# Mutations at the interface of an antibody Fv with LSm6

The starting design is an antibody Fv modelled against the β-strands and adjoining loops of the eukaryotic U6 snRNA-associated Sm-like protein LSm6.

Target sequence: MSLRKQTPSDFLKQIGRPVVVKLNSGVDYRGVLACLDGYMNIALEQTEEYVNGQLKNKYGDAFIRGNNVLYISTQKRRM

Starting design: VH: QVQLVQSGAEVKKPGASVKVSCKASGYNLDDLIIHWVRQAPGQGLEWMGYIVLEAGLTKYNEKFRGKATMTSDTSASTAYMELSSLRSDDTAVYYCARWNRGIRGSGYWGQGTTVTVSS VL: DIVMTQSPSTLSASVGDRVTITCKASQDVRDDLAWYQQKPGKAPKLLISDATTLQSGVPSRFSGSGSGTEFTLTISSLQPDDFATYFCQQLKKSPRTFGQGTKLEIK

Computed backbone of the complex, before any changes:
């Protein structure tokens, strides 16, 4: 069993806040963290898909399967 | 291409509970997010929350937390909403609706389930 | 909660009229605004997403405009099939609140 850098409990306080979800594929999803579970399955709201720093798609609600998640980071207030 | 079929009308007494089902069928059922919306007689629409069908992840309108419980059965492609401790002001039509990925708004709606609470 | 206020609540109009329905948000919702049509005994039908995007199969006489806090739905030449109740819904912030509705009546 490999060690994970992040657990779902690390982000309970971030529910309702902007996050970046990096997928194993290298794609970023930016949105508001709506909920997550113990498998890192994630529901995002106001979701945008970024590839190589470029916005590629805008979504409303999105579901991200935990096995595709590389990490979750909080968006910084400043650039 | 997606159909949502809801369970039939229910008549309940105050204090009882009811469980409404919403079965999804058709194509492109991956990543399905089911929203629940109610409409009291002669009234407008009220958003209750959503459930991610596959994972059971939920988001509630806090007004309905404790009143409504949303669950899913992924193998049956079915979302459920249970309403507890029913009161006469819970009388409404309850809709399930699907938000398509990439579209902001509900493009596919169930036919509605009328729940009548009378003593 | 973001309060969505529609005006007018009831609108009487004739076939061929140009009709405008307004929806105001109590705070900025960007373009996260949908319009629905509902006929008696039926589920709502999505007409417009993202404030301005006409949904497939919706007649081109329908259009949406606005952003931020003020939005309009316009029917350029009213047809008999258009007599219904119309709702806006903001989708920026949960709870995803609806306007109270506008009933569009003949005459």
């Amino acid at each position: 069993m490999s060690l994970r850098k992040q657990t779902p409990s690390d982000f309970l306080k971030q529910i309702g806040r902007p996050v970046v979800v990096k997928l194993n594929s290298g794609v970023d999803y930016r949105g508001v963290l709506a909920c997550l579970d113990g498998y890192m399955n994630i529901a995002l709201e106001q979701t945008e898909e970024y590839v190589n720093g470029q916005l590629k798609n805008k979504y409303g609600d999105a579901f991200i399967r935990g096995n595709n998640v590389l990490y979750i980071s909080t968006q910084k207030r400043r650039m | 291409q997606v159909q949502l079929v809801q369970s039939g009308a229910e008549v309940k007494k105050p204090g009882a509970s009811v469980k409404v089902s919403c079965k999804a069928s058709g194509y492109n059922l991956d990543d399905l997010i089911i929203h629940w919306v109610r409409q009291a007689p002669g009234q407008g629409l009220e958003w209750m929350g959503y459930i991610v069908l596959e994972a059971g992840l939920t988001k509630y309108n806090e007004k309905f937390r404790g009143k409504a419980t949303m669950t899913s059965d992924t193998s049956a492609s079915t979302a459920y909403m249970e309403l507890s401790s029913l009161r006469s002001d819970d009388t409404a039509v309850y809709y399930c609706a699907r938000w398509n990925r990439g579209i902001r708004g509900s493009g596919y709606w169930g036919q509605g389930t009328t729940v009548t609470v009378s003593s | 909660d973001i309060v969505m206020t529609q005006s007018p609540s009831t609108l009487s109009a004739s076939v061929g009229d140009r009709v405008t329905i307004t929806c105001k948000a109590s705070q900025d919702v960007r373009d996260d605004l949908a319009w629905y049509q509902q006929k008696p005994g039926k589920a709502p039908k999505l007409l417009i997403s993202d404030a301005t995007t006409l949904q497939s199969g919706v007649p081109s006489r329908f259009s949406g405009s606005g952003s931020g806090t003020e939005f309009t739905l316009t029917i350029s030449s009213l047809q008999p099939d258009d007599f219904a109740t119309y709702f806006c819904q903001q989708l920026k912030k949960s709870p995803r609140t609806f306007g109270q509705g506008t009933k569009l009546e003949i005459k």

All structures and binding effects described here are computed predictions and may be mistaken. Binder residues carry the prefix H: (heavy chain) or L: (light chain) and are numbered sequentially along each chain; target residues have no prefix.

CDR-H2 gathers around the target's Phe63, which meets H:Val52, H:Glu54, H:Ala55 and H:Leu57, while nearby Arg65 forms salt bridges with H:Asp31 and H:Glu54. The acidic Glu45 and Asp61 both pair with L:Arg96 and form hydrogen bonds with H:Tyr50 and H:His35, respectively. CDR-H3 lies along Lys58, Tyr59 and Asp61, and the light chain reaches Gln46. This design is the first reference, and a variant replaces the reference only when it is predicted to bind better.

## L:R96M

According to the structural model, L:R96M greatly decreases binding to the target. In CDR-L3, L:Arg96 bridges the carboxylates of Glu45 and Asp61; with methionine, the complex can no longer be modelled reliably. Methionine is long but uncharged, so it probably leaves these neighbouring acids without a compensating charge.

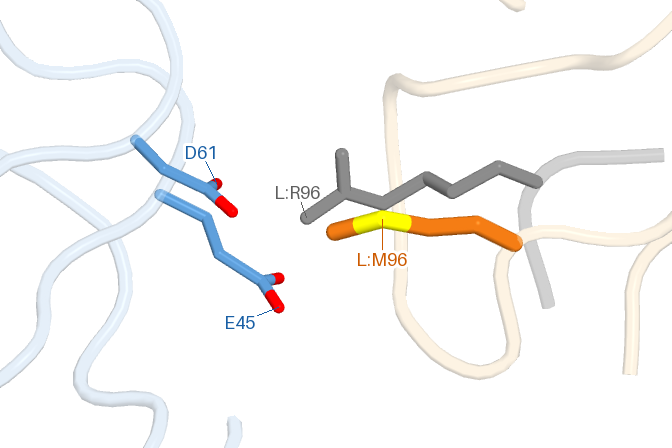
L:R96M beside Glu45 and Asp61, with the old side chain in gray, the new one in orange and target residues in blue. Throughout, dashed lines are the polar contacts of just the one model drawn; only those that persist from model to model count as bonds in the text.

## H:V52L + H:R101L

For the H:V52L + H:R101L variant, the interface is predicted to bind far worse. In the reference, H:Val52 rests against Phe63 and H:Arg101 against Tyr59, whereas the variant has no dependable placement on the target. A longer side chain may crowd Phe63, or Tyr59 may lose a useful partner, but the two effects cannot be separated.

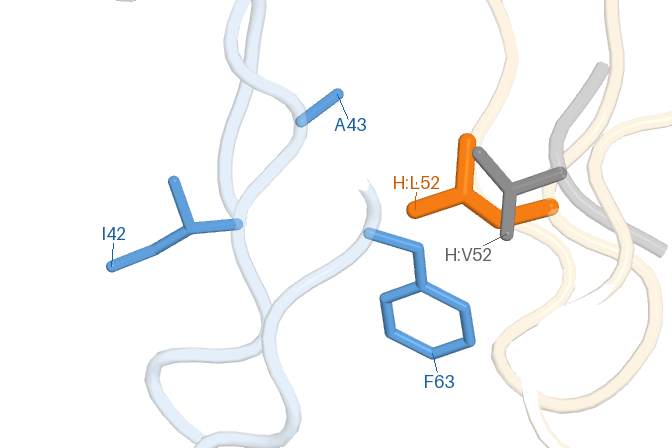
H:V52L with the target's Ile42, Ala43 and Phe63.

## H:A55N

Introducing H:A55N into the binder sharply lowers its predicted affinity. The methyl group of H:Ala55, in CDR-H2, fits against Asn41 and Phe63. With asparagine the binding mode becomes uncertain, perhaps because a polar amide must shed water beside the aromatic ring without finding suitable hydrogen bonds.

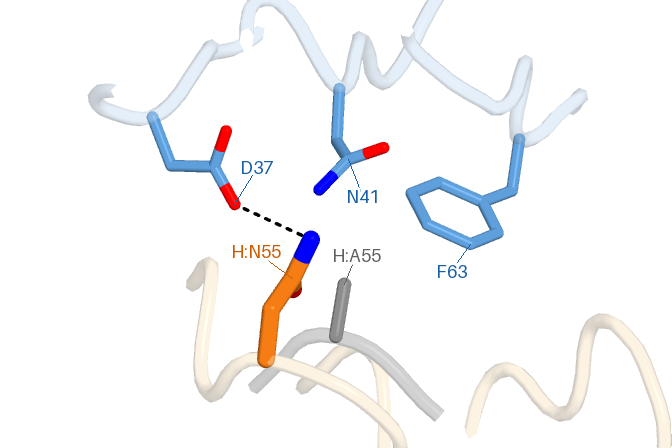
H:A55N with the target's Asp37, Asn41 and Phe63.

## H:Y50S

In the model, H:Y50S decreases binding. H:Tyr50 extends from CDR-H2 to hydrogen-bond with Glu45, while serine only grazes Asp61, and H:Ala55 also loses its contact with Asn41. Serine retains a hydroxyl but appears too short to deliver it to the same acceptor.

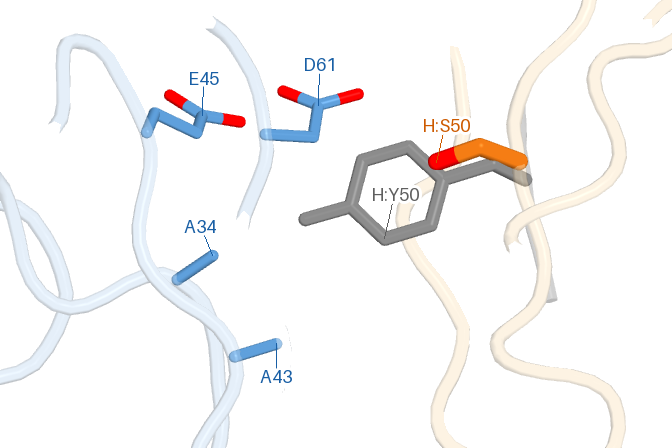
H:Y50S with the target's Ala34, Ala43, Glu45 and Asp61.

## H:L53F

The H:L53F variant is predicted to bind worse. Neither leucine nor phenylalanine at this CDR-H2 position keeps a stable contact with LSm6, so the contacts do not explain the loss. An effect of the larger ring on loop shape is one possibility.

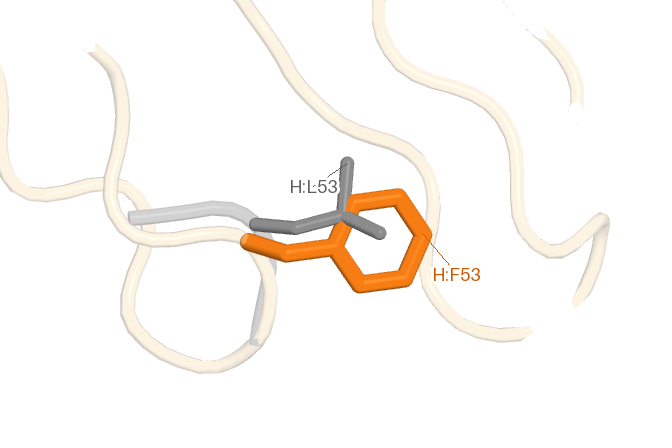
H:L53F, with no target residue close enough to be drawn.

## H:A55R + H:T58M

Introducing H:A55R + H:T58M lowers the expected affinity. H:Arg55 still lies against Asn41 and Phe63, and H:Met58 brushes Cys35 as threonine does, but neighbouring H:Glu54 comes away from Phe63. A long, charged residue may unsettle CDR-H2 around the ring, although a contribution from the methionine cannot be excluded.

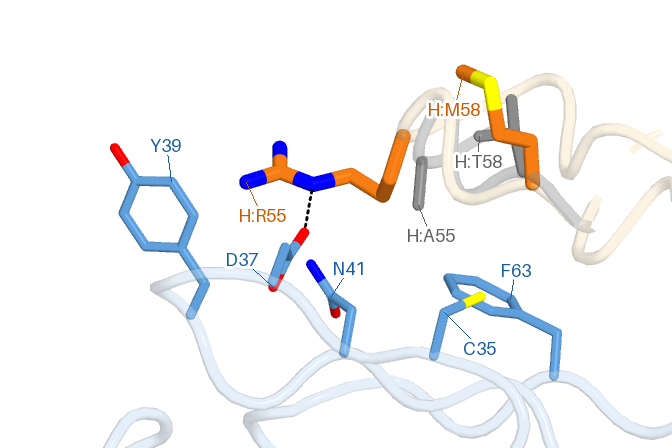
H:A55R + H:T58M with the target's Cys35, Asp37, Tyr39, Asn41 and Phe63.

## L:R30T

According to the model, L:R30T leaves binding essentially unaffected. L:Arg30 in CDR-L1 forms a hydrogen bond with Gln46, whereas threonine makes no lasting contact. The bond therefore seems to contribute little, as is common when water can replace a polar partner. The reference keeps its arginine.

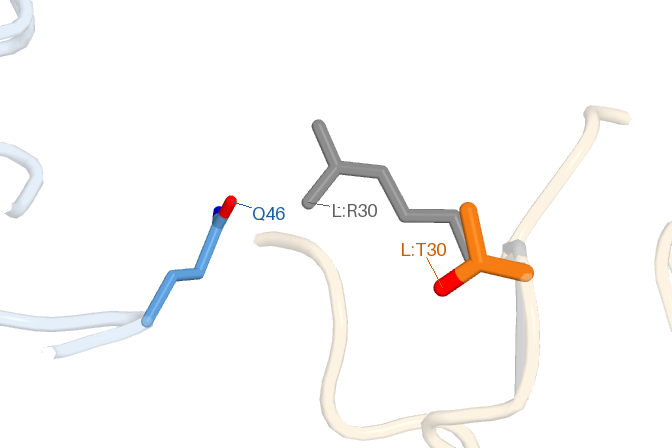
L:R30T with the target's Gln46.

## H:R101E

For the H:R101E variant, the modelled interface binds worse. H:Arg101 in CDR-H3 lies against Tyr59, and glutamate gives up this contact without establishing another. An aromatic ring generally accommodates a flat, positive guanidinium group better than a carboxylate, which may account for the difference.

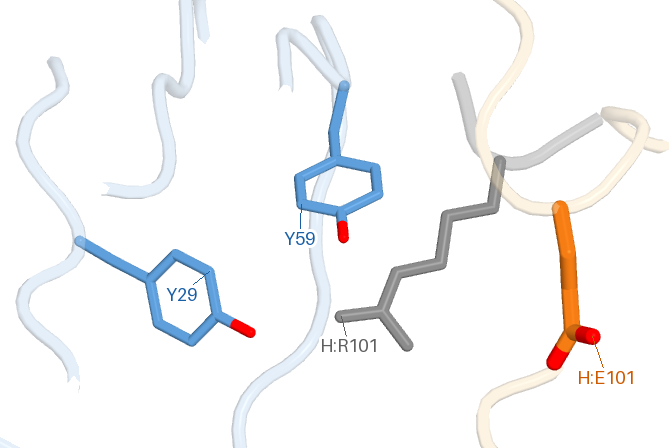
H:R101E with the target's Tyr29 and Tyr59.

## H:E54D + H:L57Y

Introducing H:E54D + H:L57Y greatly lowers the computed affinity. H:Glu54 ordinarily touches Phe63 and pairs with Arg65, while H:Leu57 nestles among Cys35, Leu36, Asp37, Asn41, Ile42 and Phe63. The variant yields no trustworthy arrangement of the complex. Tyrosine may be too bulky for the leucine's site, and aspartate too short for the salt bridge, but neither is tested alone.

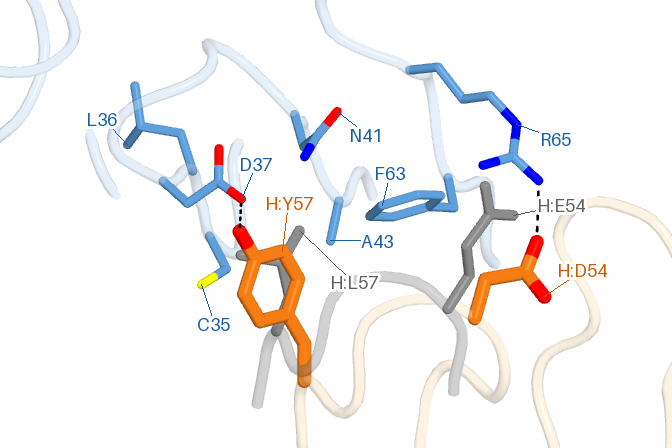
H:E54D + H:L57Y with the target's Cys35, Leu36, Asp37, Asn41, Ala43, Phe63 and Arg65.

## H:D31G + L:K92R

According to the structural model, H:D31G + L:K92R increases binding, and this variant becomes the reference. In CDR-L3, L:Arg92 preserves the backbone hydrogen bond that lysine makes to Gln46, and its side chain now also lies against that residue and hydrogen-bonds to it.

In CDR-H1, glycine gives up the aspartate's salt bridge to Arg65 and most of its contact with Phe63, but adjacent H:Asp30 takes over the pairing with Arg65. The gain could come from the fuller engagement of Gln46, from this exchange of partners, or from both.

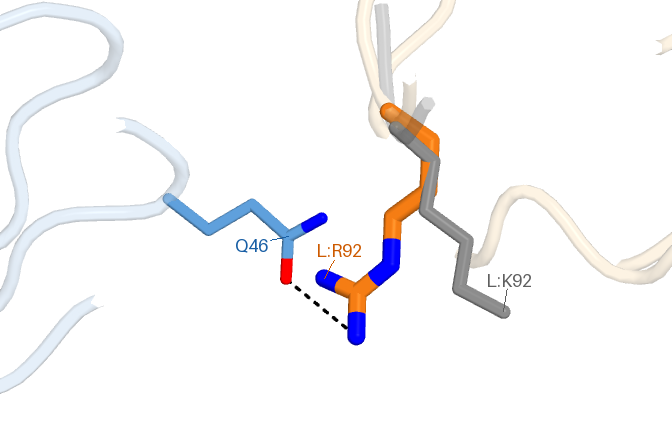
L:K92R with the target's Gln46.

## H:Y50R + H:R104S

For the H:Y50R + H:R104S variant, predicted binding is far worse than for the new reference. H:Arg50 loses the tyrosine's hydrogen bond to Glu45 and only skims Ala34, Cys35, Ala43 and Asp61. H:Arg104 rests on Gly60 in this reference, but serine has no persistent contact, and the side-chain hydrogen bond from L:Arg92 to Gln46 also disappears. Either mutation could be responsible; notably, the new arginine forms no salt bridge despite the nearby acids.

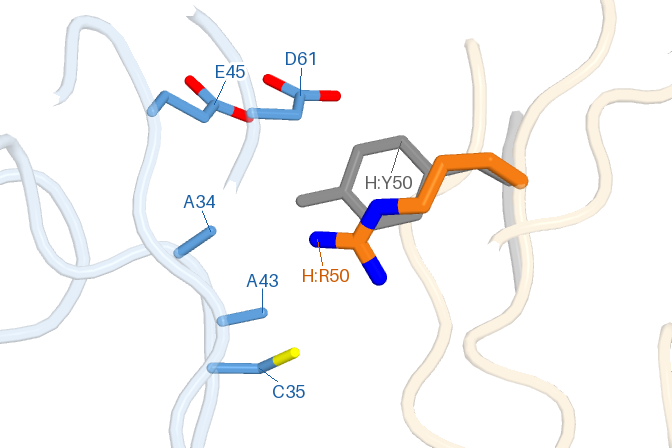
H:Y50R with the target's Ala34, Cys35, Ala43, Glu45 and Asp61.

## H:G31T

Introducing H:G31T lowers the predicted affinity. Glycine makes only a glancing contact with Phe63, and threonine holds none. So small a difference hardly explains the result, though a β-branched residue might restrict a CDR-H1 conformation that glycine allows.

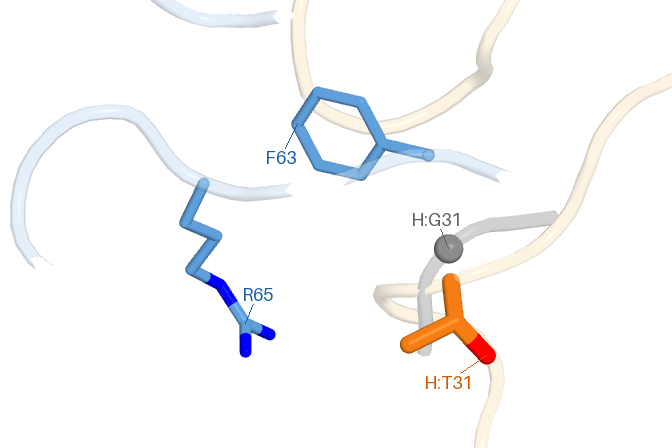
H:G31T with the target's Phe63 and Arg65.

## H:I33L

In the model, H:I33L leaves binding about the same. H:Ile33 in CDR-H1 covers Asp61 and Ala62; leucine retains only the Asp61 contact, and H:His35 loses its hydrogen bond to that residue. A similarly sized hydrophobic side chain seems adequate despite these losses, but the mutation is not carried forward.

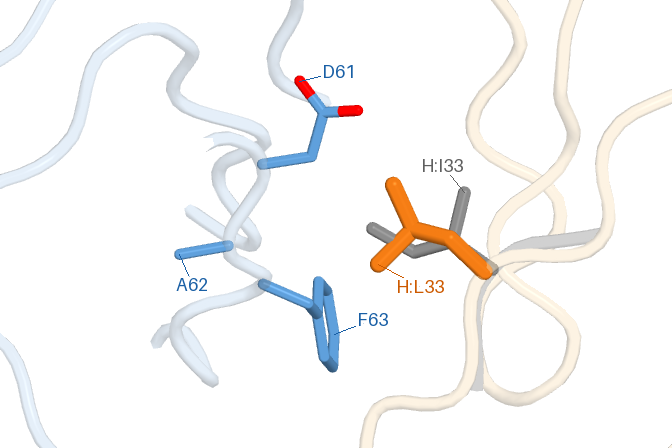
H:I33L with the target's Asp61, Ala62 and Phe63.

## H:I33Y + H:T58I

For the H:I33Y + H:T58I variant, the interface is expected to bind much as before, and the reference stands. Tyrosine extends the contacts of H:Ile33 to Ala43 and Phe63 and hydrogen-bonds to the backbone of Leu44 and Ala62. H:Leu57 also reaches Ala43, while H:Ile58, like threonine, scarcely meets Cys35. The added contacts bring no clear benefit, perhaps because burying polar groups has a cost or because the mutations offset each other.

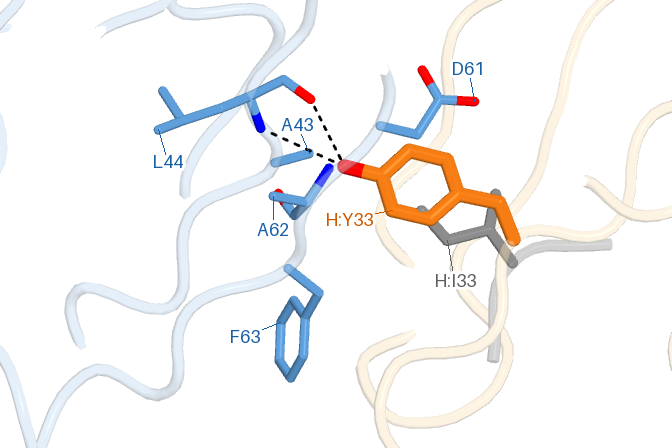
H:I33Y with the target's Ala43, Leu44, Asp61, Ala62 and Phe63.

## H:S106L

Introducing H:S106L raises the predicted affinity, and the mutation joins the reference. Neither serine nor leucine at this CDR-H3 position is in steady contact with the target. Elsewhere, however, H:Tyr50 settles against Glu45, H:Leu57 reaches Ala43, and H:Trp99 gains a hydrogen bond to the backbone of Asp61. Leucine may act indirectly, improving packing within the Fv so that these residues are better positioned.

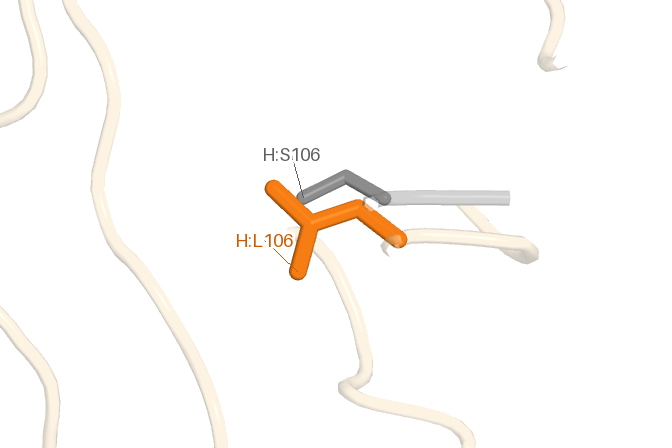
H:S106L, with no target residue near enough to be shown.

## L:L91N

According to the model, L:L91N has no appreciable effect on binding, and it is not retained. Although this CDR-L3 position adjoins L:Arg92, neither leucine nor asparagine engages LSm6 consistently, which may be why the change in polarity is tolerated.

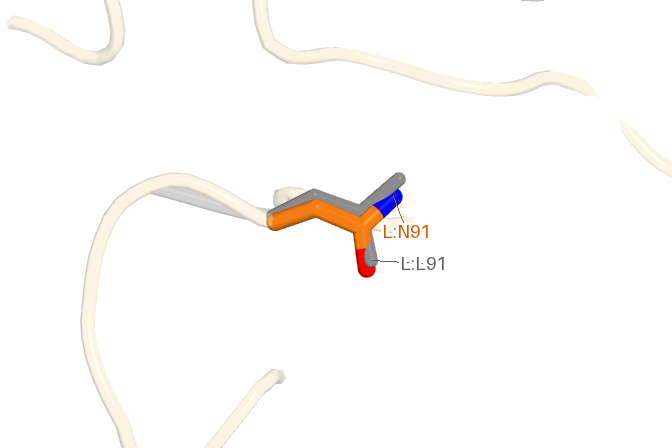
L:L91N, with no target residue within drawing range.

## H:G107D

For the H:G107D variant, the interface is predicted to bind better, making it the new reference. Like glycine, the aspartate has no sustained contact with the target, but H:Arg101 in the same loop gains a hydrogen bond to Tyr29. Replacing a flexible glycine may steady CDR-H3, and the negative charge could help to organize this arginine-rich loop.

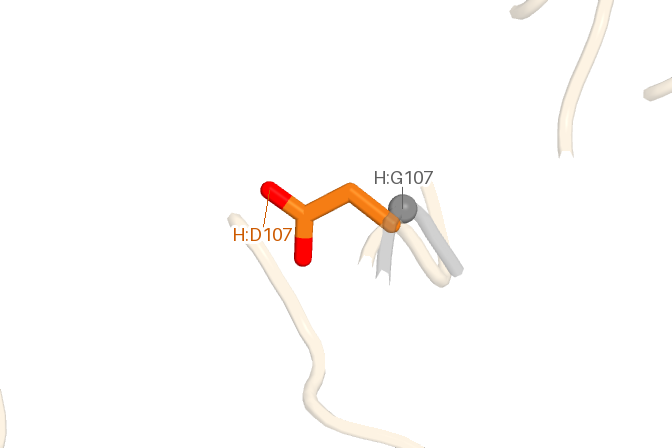
H:G107D, with no target residue close enough to appear.

## H:A55V

Introducing H:A55V keeps the computed affinity about level, so the reference retains alanine. Valine preserves the contacts with Asn41 and Phe63, although H:Glu54 no longer packs against Phe63 or Arg65, and H:Leu57 withdraws from Phe63. Set beside the asparagine and arginine variants, this suggests that the site accepts a little extra bulk if it is nonpolar, with some displacement of its neighbours.

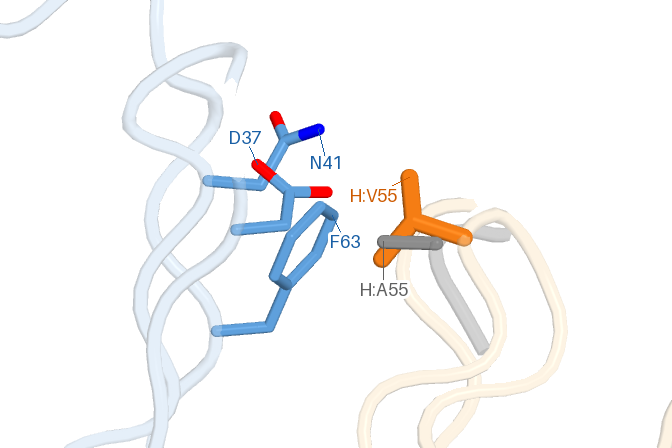
H:A55V with the target's Asp37, Asn41 and Phe63.

## H:D31G + H:S106L + H:G107D + L:K92R

The highest-ranked design carries H:D31G + H:S106L + H:G107D + L:K92R. It is predicted to bind far better than the starting design, and its interface is modelled with confidence.

Final design: VH: QVQLVQSGAEVKKPGASVKVSCKASGYNLDGLIIHWVRQAPGQGLEWMGYIVLEAGLTKYNEKFRGKATMTSDTSASTAYMELSSLRSDDTAVYYCARWNRGIRGLDYWGQGTTVTVSS VL: DIVMTQSPSTLSASVGDRVTITCKASQDVRDDLAWYQQKPGKAPKLLISDATTLQSGVPSRFSGSGSGTEFTLTISSLQPDDFATYFCQQLRKSPRTFGQGTKLEIK

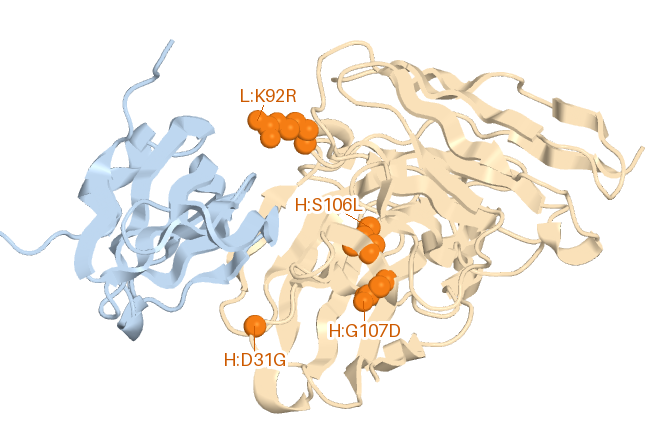
The whole final complex, with LSm6 in pale blue, the binder in pale orange and the side chains that differ from the start as orange spheres.

The predictions favor a binder that surrounds Phe63 with aliphatic side chains and supplies well-placed partners for the target's charges. H:Val52, a small nonpolar residue at H:55 and H:Leu57 carry the hydrophobic contact. Glu45 and Asp61 are best served by the positive charge of L:Arg96 and the long reach of the H:Tyr50 hydroxyl, supported by H:His35 and H:Trp99. Beside them, H:33 accepts isoleucine or leucine, and apparently tyrosine. Around this centre, the acidic H:Asp30 and H:Glu54 pair with Arg65, while arginines engage Gln46 (L:Arg92), Tyr29 and Tyr59 (H:Arg101), and Lys58 and Tyr59 (H:Arg104). Positions with little or no direct contact also matter, with glycine favored at H:31, leucine at H:53 and H:106, and aspartate at H:107.

The predictions disfavor removing the charge at L:96, shortening H:Tyr50 to serine, reversing the charge at H:101, or placing asparagine at H:55, phenylalanine at H:53 or threonine at H:31. Larger residues at H:52 and H:57, arginine at H:50 or H:55, aspartate at H:54, leucine at H:101 and serine at H:104 also warrant caution, although the evidence against them comes only from paired mutations.